Side-chain replacements in a nanobody against quinol monooxygenase YgiN

Target, YgiN from Alphaproteobacteria: MPLTVIATLRARKGLEQSLFDALKALLPPTRAEAGCVIYDMHRSIEEPGTFKFFEIWESRTHWDAHMQTAHLTAFAARQAELAESWELFVGEKVEAP

Starting nanobody (VHH): QVQLQESGGGLVQAGGSLRLSCAASGSIDSIYLMGWYRQAPGKEREFVAAIFSNGIINYADSVKGRFTISRDNAKNTVYLQMNSLKPEDTAVYYCAVLGLGRSGKSYWGQGTQVTVSS

Predicted structure:
């Protein structure tokens, strides 16, 4: 079943542009992955340096594969030096009539 | 909680080798990396090498071909073999575990000094 992922990343002080650039660079290669339905990056208006991703994947298996790609692992290796915190929501869309 | 203990730092001549070790204990996310980061005097901490829970390995460009990261799963220990060391490799080397699934937590060792003299 389709998987919803909402990721939040908050830049370390002084590294807001660096985190923005690193995150933005993930968009093209991630959108080209098998099973990537939506991969949208949003920047907070109220909290400069806070970014959110809205992601839809065809399945949990596709998202697991995404977490093992060269582009994602390269970012993940730098994540701790750029961001002071991060969190993930992983869920399924609730349908209603 | 994850606790990390580094060892293996020291003083070495340029062109020499060192092997760093980092033993991890405690509960770790199912999706994670273990890695090495370094900080030279007056510089920001930078990525060196990481090995992911599924075995994927990443290196910083500055160390590719000279450094090798490996893991002993039975001991939950990660190693960094550093060959062809240069004075620019001089730094405090930190072991880290980053949870990438649900926790979002990073855990760091106290660091081990590596000094490369010319």

The site is a mostly helical stretch of the target, from R60 to E81, plus strand residues W86 to L88. Initially, nanobody L33, F52, I56 and L100 cover target T73 and A76, CDR3 meets target W86, and framework residues Y37, F47 and W108 reach target A77, A80 and E81. Numbering is sequential along each chain and follows no antibody scheme. All structures and binding changes here are computed, with nothing measured.

1. The first mutant is I31F in CDR1, where the isoleucine only grazes target D64. The replacement is predicted to be neutral and is not kept. F31 rests against target M67, but nanobody N54 loses its hydrogen bond to target Q68, so gain and loss may cancel.

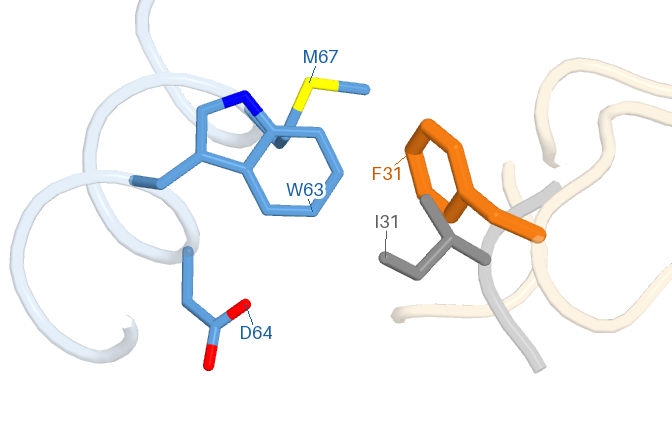
I31F with target W63, D64 and M67, showing the old side chain in gray, the new one in orange and target residues in blue. These views use one predicted model apiece and draw its polar contacts as dashes; some don't hold up in repeat predictions, and the text doesn't count them.

2. I31V shortens the same residue, while I56Q replaces a CDR2 isoleucine lying against target T73. Together they are predicted to diminish binding. The mutant has no reliable pose, so there are no contacts to explain why.

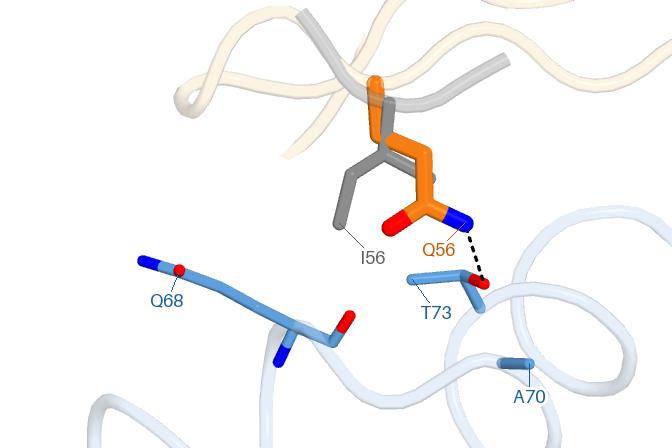
I56Q with target Q68, A70 and T73.

3. I56V alone trims a carbon from the side chain that meets target T73. Predicted binding is essentially unchanged. The valine just brushes target Q68 and T73, suggesting that close packing here contributes little.

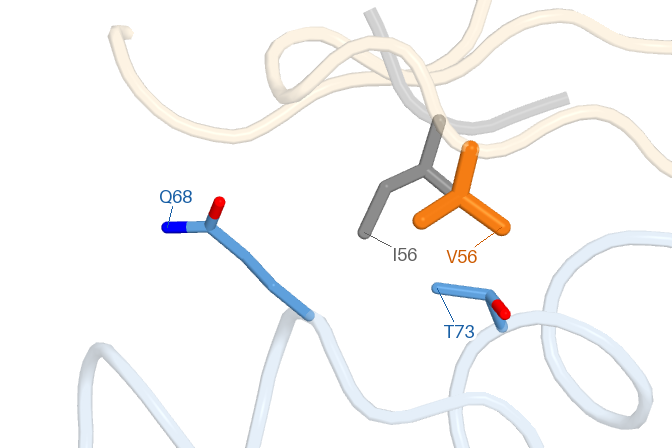
I56V with target Q68 and T73.

4. I56T comes with L100R, replacing residues that touch target T73 and A76, respectively. The pair is predicted to be neutral, so the starting design stays. T56 skims target T73, and R100 hardly reaches target W63 and Q68. Meanwhile, nanobody Y32 settles against target M67 and A76 and hydrogen-bonds to the M67 backbone, perhaps offsetting the lost packing.

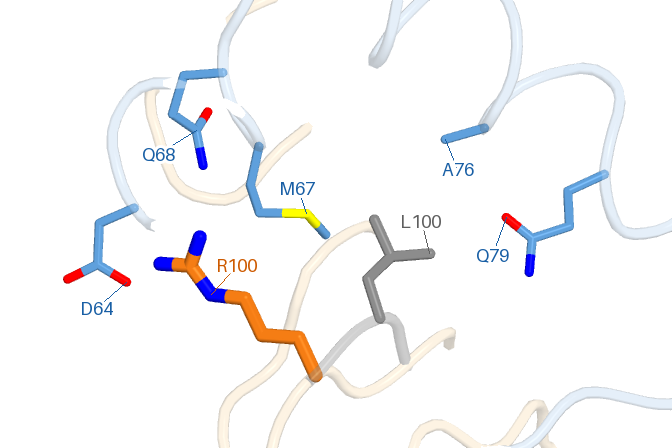
L100R with target D64, M67, Q68, A76 and Q79.

5. F52W and N54Q enlarge two CDR2 residues: the phenylalanine covers target T73 and A76, and the asparagine hydrogen-bonds to target Q68. The modelled interface deteriorates sharply. No dependable pose emerges; crowding against the helical surface is plausible, but neither replacement can be singled out.

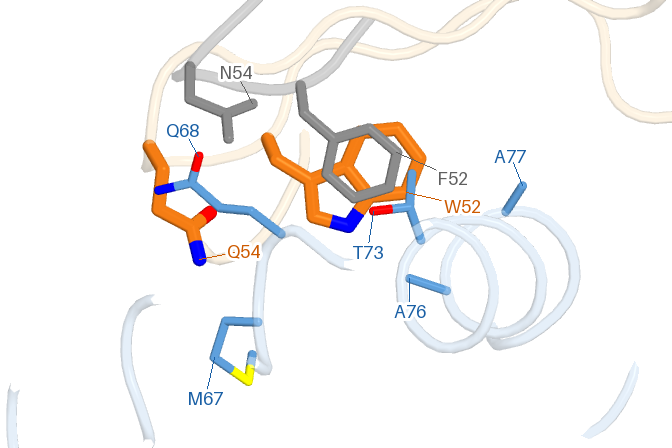
F52W and N54Q with target Q68, T73 and A76.

6. G104A and S106T alter CDR3 beside target W86, which the glycine hydrogen-bonds through its backbone and the serine leans against. This mutant is predicted to boost binding greatly and becomes the best design so far. A104 contacts target W86 and L88, and T106 hydrogen-bonds to target Q79. Nanobody Y32 also engages target M67 and A76, while L100 leaves that alanine. A methyl group probably suits the hydrophobic strand face, though the two replacements are not tested separately.

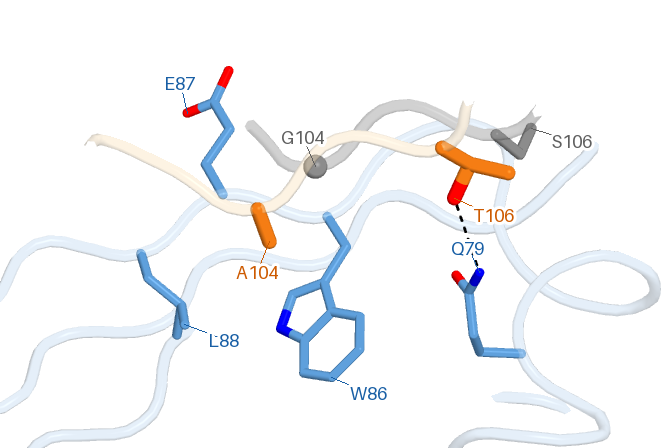
G104A and S106T with target Q79, W86, E87 and L88.

7. On this new background, Y32T replaces the tyrosine at target M67 and A76, and I56R replaces the isoleucine at target T73. The combination is predicted to be strongly deleterious. The nanobody cannot be placed with confidence, so the lost ring and the added charge both remain possible causes.

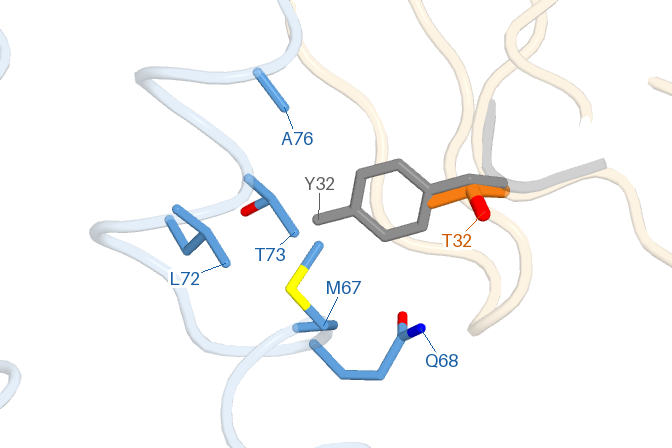
Y32T laid onto the earlier design's pose, with target M67, L72 and A76.

8. Y32F removes the hydroxyl from the tyrosine bonded to the target M67 backbone, and L33K replaces a leucine touching target A76. Predicted binding diminishes steeply. There is no trustworthy pose to inspect, although burying a lysine against an alanine would be expected to cost energy.

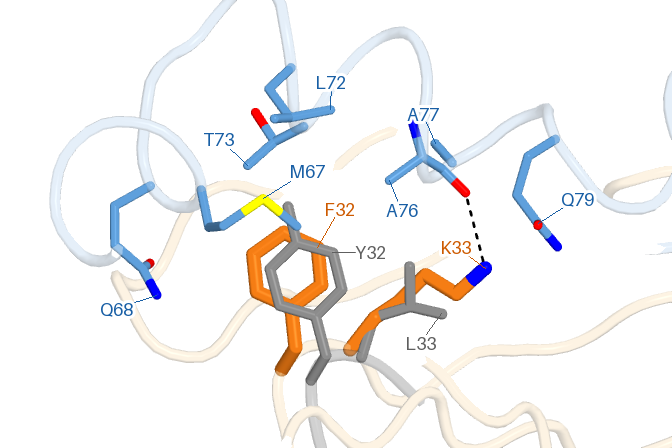
Y32F and L33K with target M67, A76 and Q79.

9. L33N and F52Y change the leucine on target A76 and the phenylalanine that now spans target T73, A76 and A77. The modelled interface deteriorates badly, leaving no convincing pose. Both replacements add polar groups, which this alanine-rich patch may be unable to satisfy.

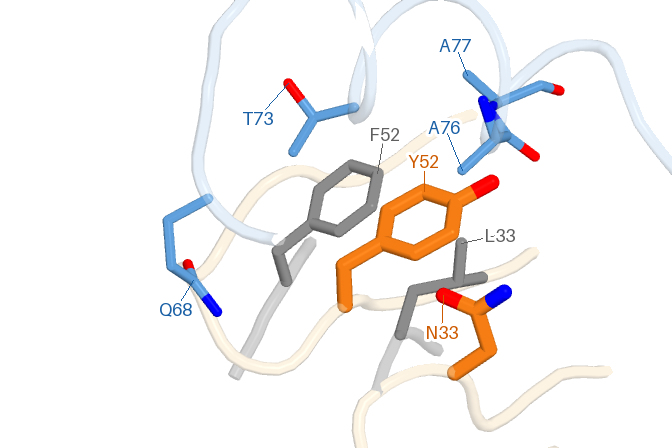
F52Y and L33N with target Q68, T73, A76 and A77.

10. Y32F, at the contact with target M67 and A76, is now paired with A104Y, at target W86 and L88. The mutant is predicted to be deleterious. F32 sits against target M67, L72 and A76 without the backbone hydrogen bond, Y104 keeps only target L88, and nanobody N54 loses its bond to target Q68. Any of these losses could contribute.

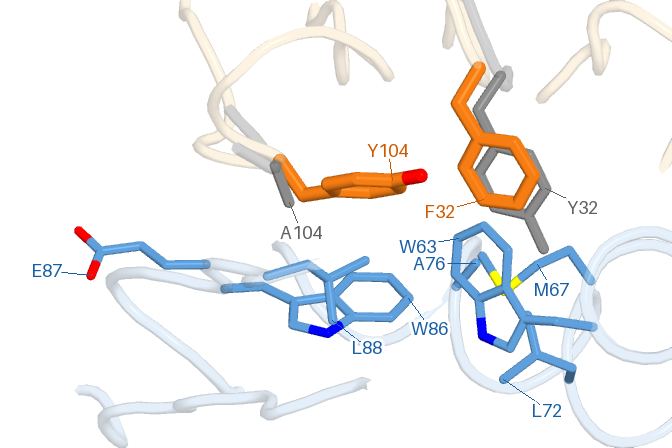
Y32F and A104Y with target M67, L72, A76, W86 and L88.

11. Y32W and L33Y enlarge neighbouring CDR1 residues that both touch target A76, with Y32 also meeting target M67. They are predicted to diminish binding severely. The pose is uncertain, and two bulkier side chains may simply not fit side by side.

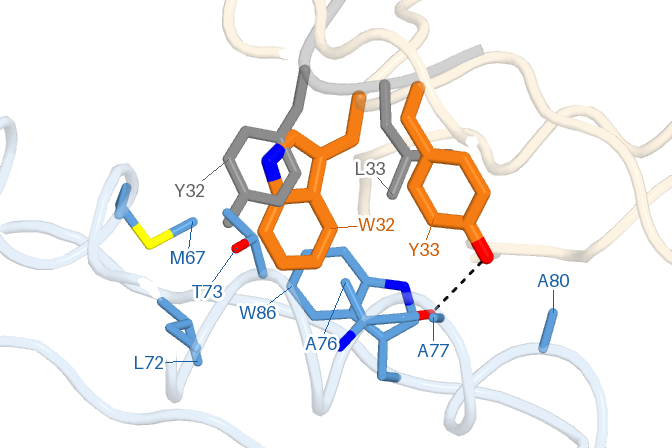
Y32W and L33Y with target M67, A76, A80 and W86.

12. S53I and L100K replace lightly engaged residues, the serine near target Q68 and the leucine near target M67 and L88. The modelled interface deteriorates. I53 finds no lasting partner, K100 lies against target W63, and nanobody L98 picks up target Q79. However, nanobody F47 and F52 lose contact with target R78 and A77, respectively, which may outweigh those gains.

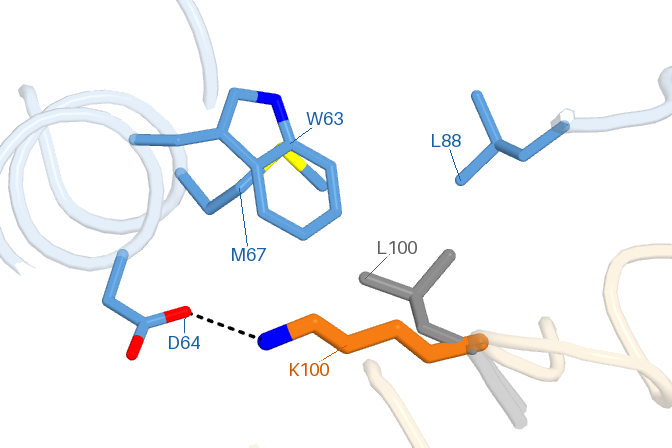
L100K with target W63, D64, M67 and L88.

13. N54S and N58H replace two CDR2 asparagines, the first hydrogen-bonded to target Q68 and the second touching target A77. The pair is predicted to be beneficial and joins G104A and S106T in the best design so far. S54 preserves the bond to target Q68, while H58 hydrogen-bonds to target T73 and lies against T73 and A74. A ring that can both pack and hydrogen-bond plausibly helps, though the serine may share the credit.

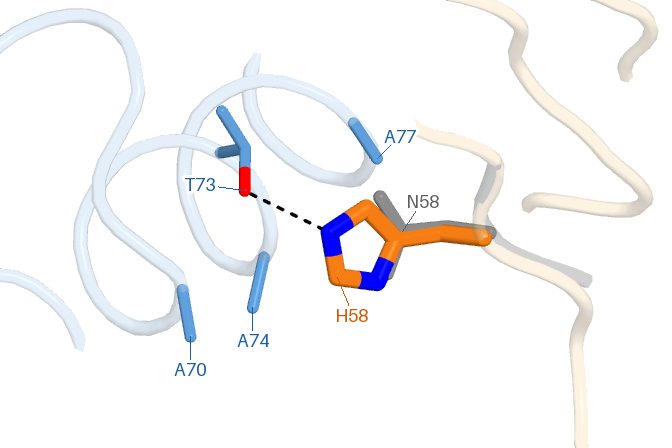
N58H with target A70, T73, A74 and A77.

14. Y32G removes the side chain at target M67 and A76, and F52W enlarges the ring over target T73, A76 and A77. The predicted effect is strongly deleterious. G32 makes no stable contact, while W52 hydrogen-bonds to target Q68 and the M67 backbone and leaves A77. Apparently these new bonds cannot make up for what the original two rings provide.

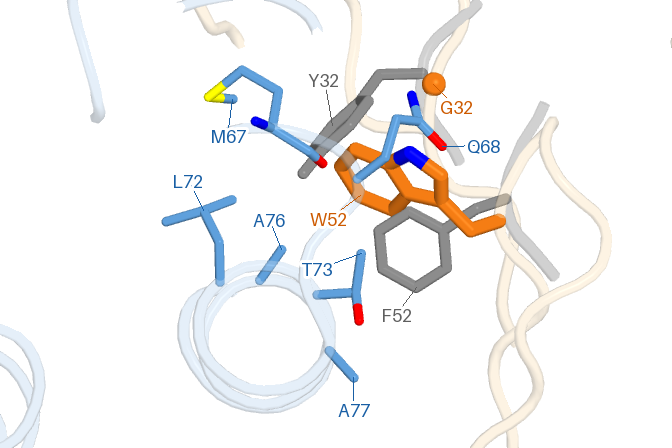
F52W and Y32G with target M67, Q68, T73, A76 and A77.

15. A104F stands alone, replacing an alanine that at this stage touches target W86. It is predicted to boost binding, and the mutant becomes the best design so far. F104 stretches across target W86, E87 and L88. Nanobody F47 also gains packing with target E81, and S53 bonds to target Q68. Broader nonpolar coverage of the strand is the likely benefit. The tyrosine in mutant 10 has an extra hydroxyl and comes with Y32F, so it is not a clean comparison.

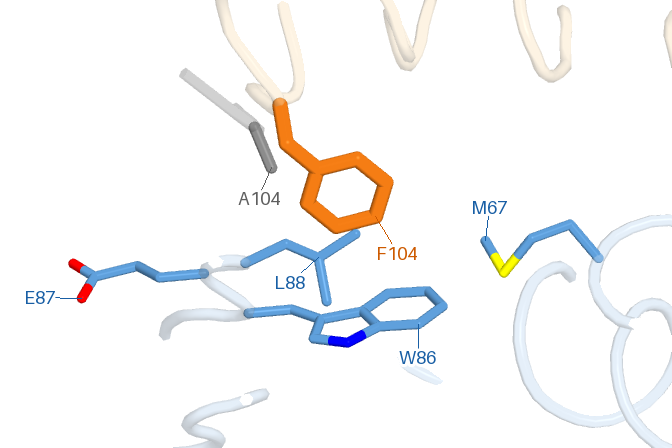
A104F with target M67, W86, E87 and L88.

16. Y59W changes a residue whose backbone hydrogen-bonds to target R78. The modelled interface holds about level, and the replacement is not kept. W59 only brushes that arginine, and nanobody L100 loses contact with target M67, suggesting that neither interaction is decisive.

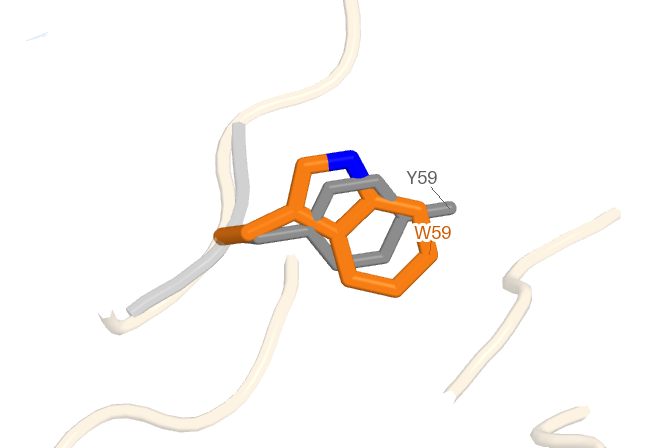
Y59W, with no target residue close enough to be drawn.

17. Y32W and F52W put tryptophans in place of the tyrosine on target M67 and A76 and the phenylalanine on target T73, A76 and A77. Binding is predicted to diminish greatly. Both retain those contacts, and W32 adds target L72 and W86, so their own contacts do not explain the result. Their bulk may displace neighbours: nanobody L33 loses target A76, and H58 loses target A77 and a bond to the A74 backbone.

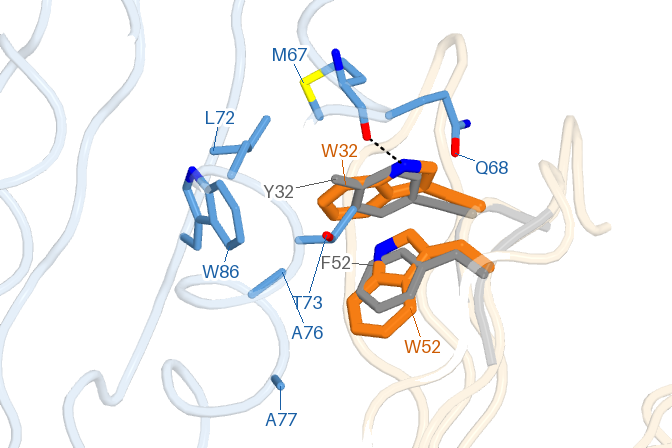
Y32W and F52W with target M67, L72, T73, A76, A77 and W86.

18. Y32G by itself removes the ring against target M67 and A76, along with its hydrogen bond. It is predicted to be highly deleterious. The glycine has no steady partner. Nanobody S103 and F104 gain contacts, but F47, F52 and S53 lose interactions with target E81, A77 and Q68, respectively. This single replacement isolates the importance of Y32, which probably helps seat the wider interface.

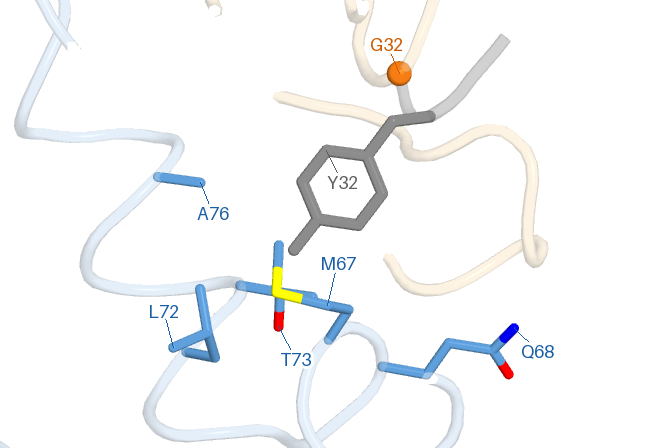
Y32G with target M67, Q68, L72, T73 and A76.

The best design overall is mutant 15, carrying N54S, N58H, G104F and S106T relative to the start. Its interface is confidently modelled, and it is predicted to bind far better than the starting nanobody.

Final sequence: QVQLQESGGGLVQAGGSLRLSCAASGSIDSIYLMGWYRQAPGKEREFVAAIFSSGIIHYADSVKGRFTISRDNAKNTVYLQMNSLKPEDTAVYYCAVLGLGRSFKTYWGQGTQVTVSS

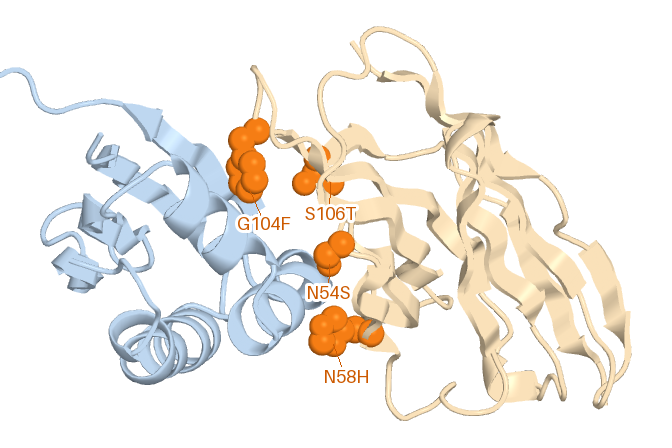
The final complex, with the target in pale blue, the nanobody in pale orange and side chains that differ from the start as orange spheres.

For this target, the predictions favor tyrosine at nanobody position 32, covering target M67 and A76 and bonding to the M67 backbone, and phenylalanine at 104 across target W86 to L88. Nonpolar L33, F47 and F52 suit the helical face around target A76 and A77. Polar partners belong where hydrogen bonds are available: serines at 53 and 54 for target Q68, and histidine at 58 for target T73 and the A74 backbone. T106 is retained, although its bond to target Q79 is absent from the final model.

Nanobody positions 31, 56, 59 and 100 tolerate some replacements without predicted gain. The predictions argue most directly against removing the Y32 side chain. On the evidence of paired replacements, they also disfavor tryptophan at 32, larger rings at 52, and charged, polar or bulky residues at 33, so extra contact is best sought where it leaves the neighbouring residues in place.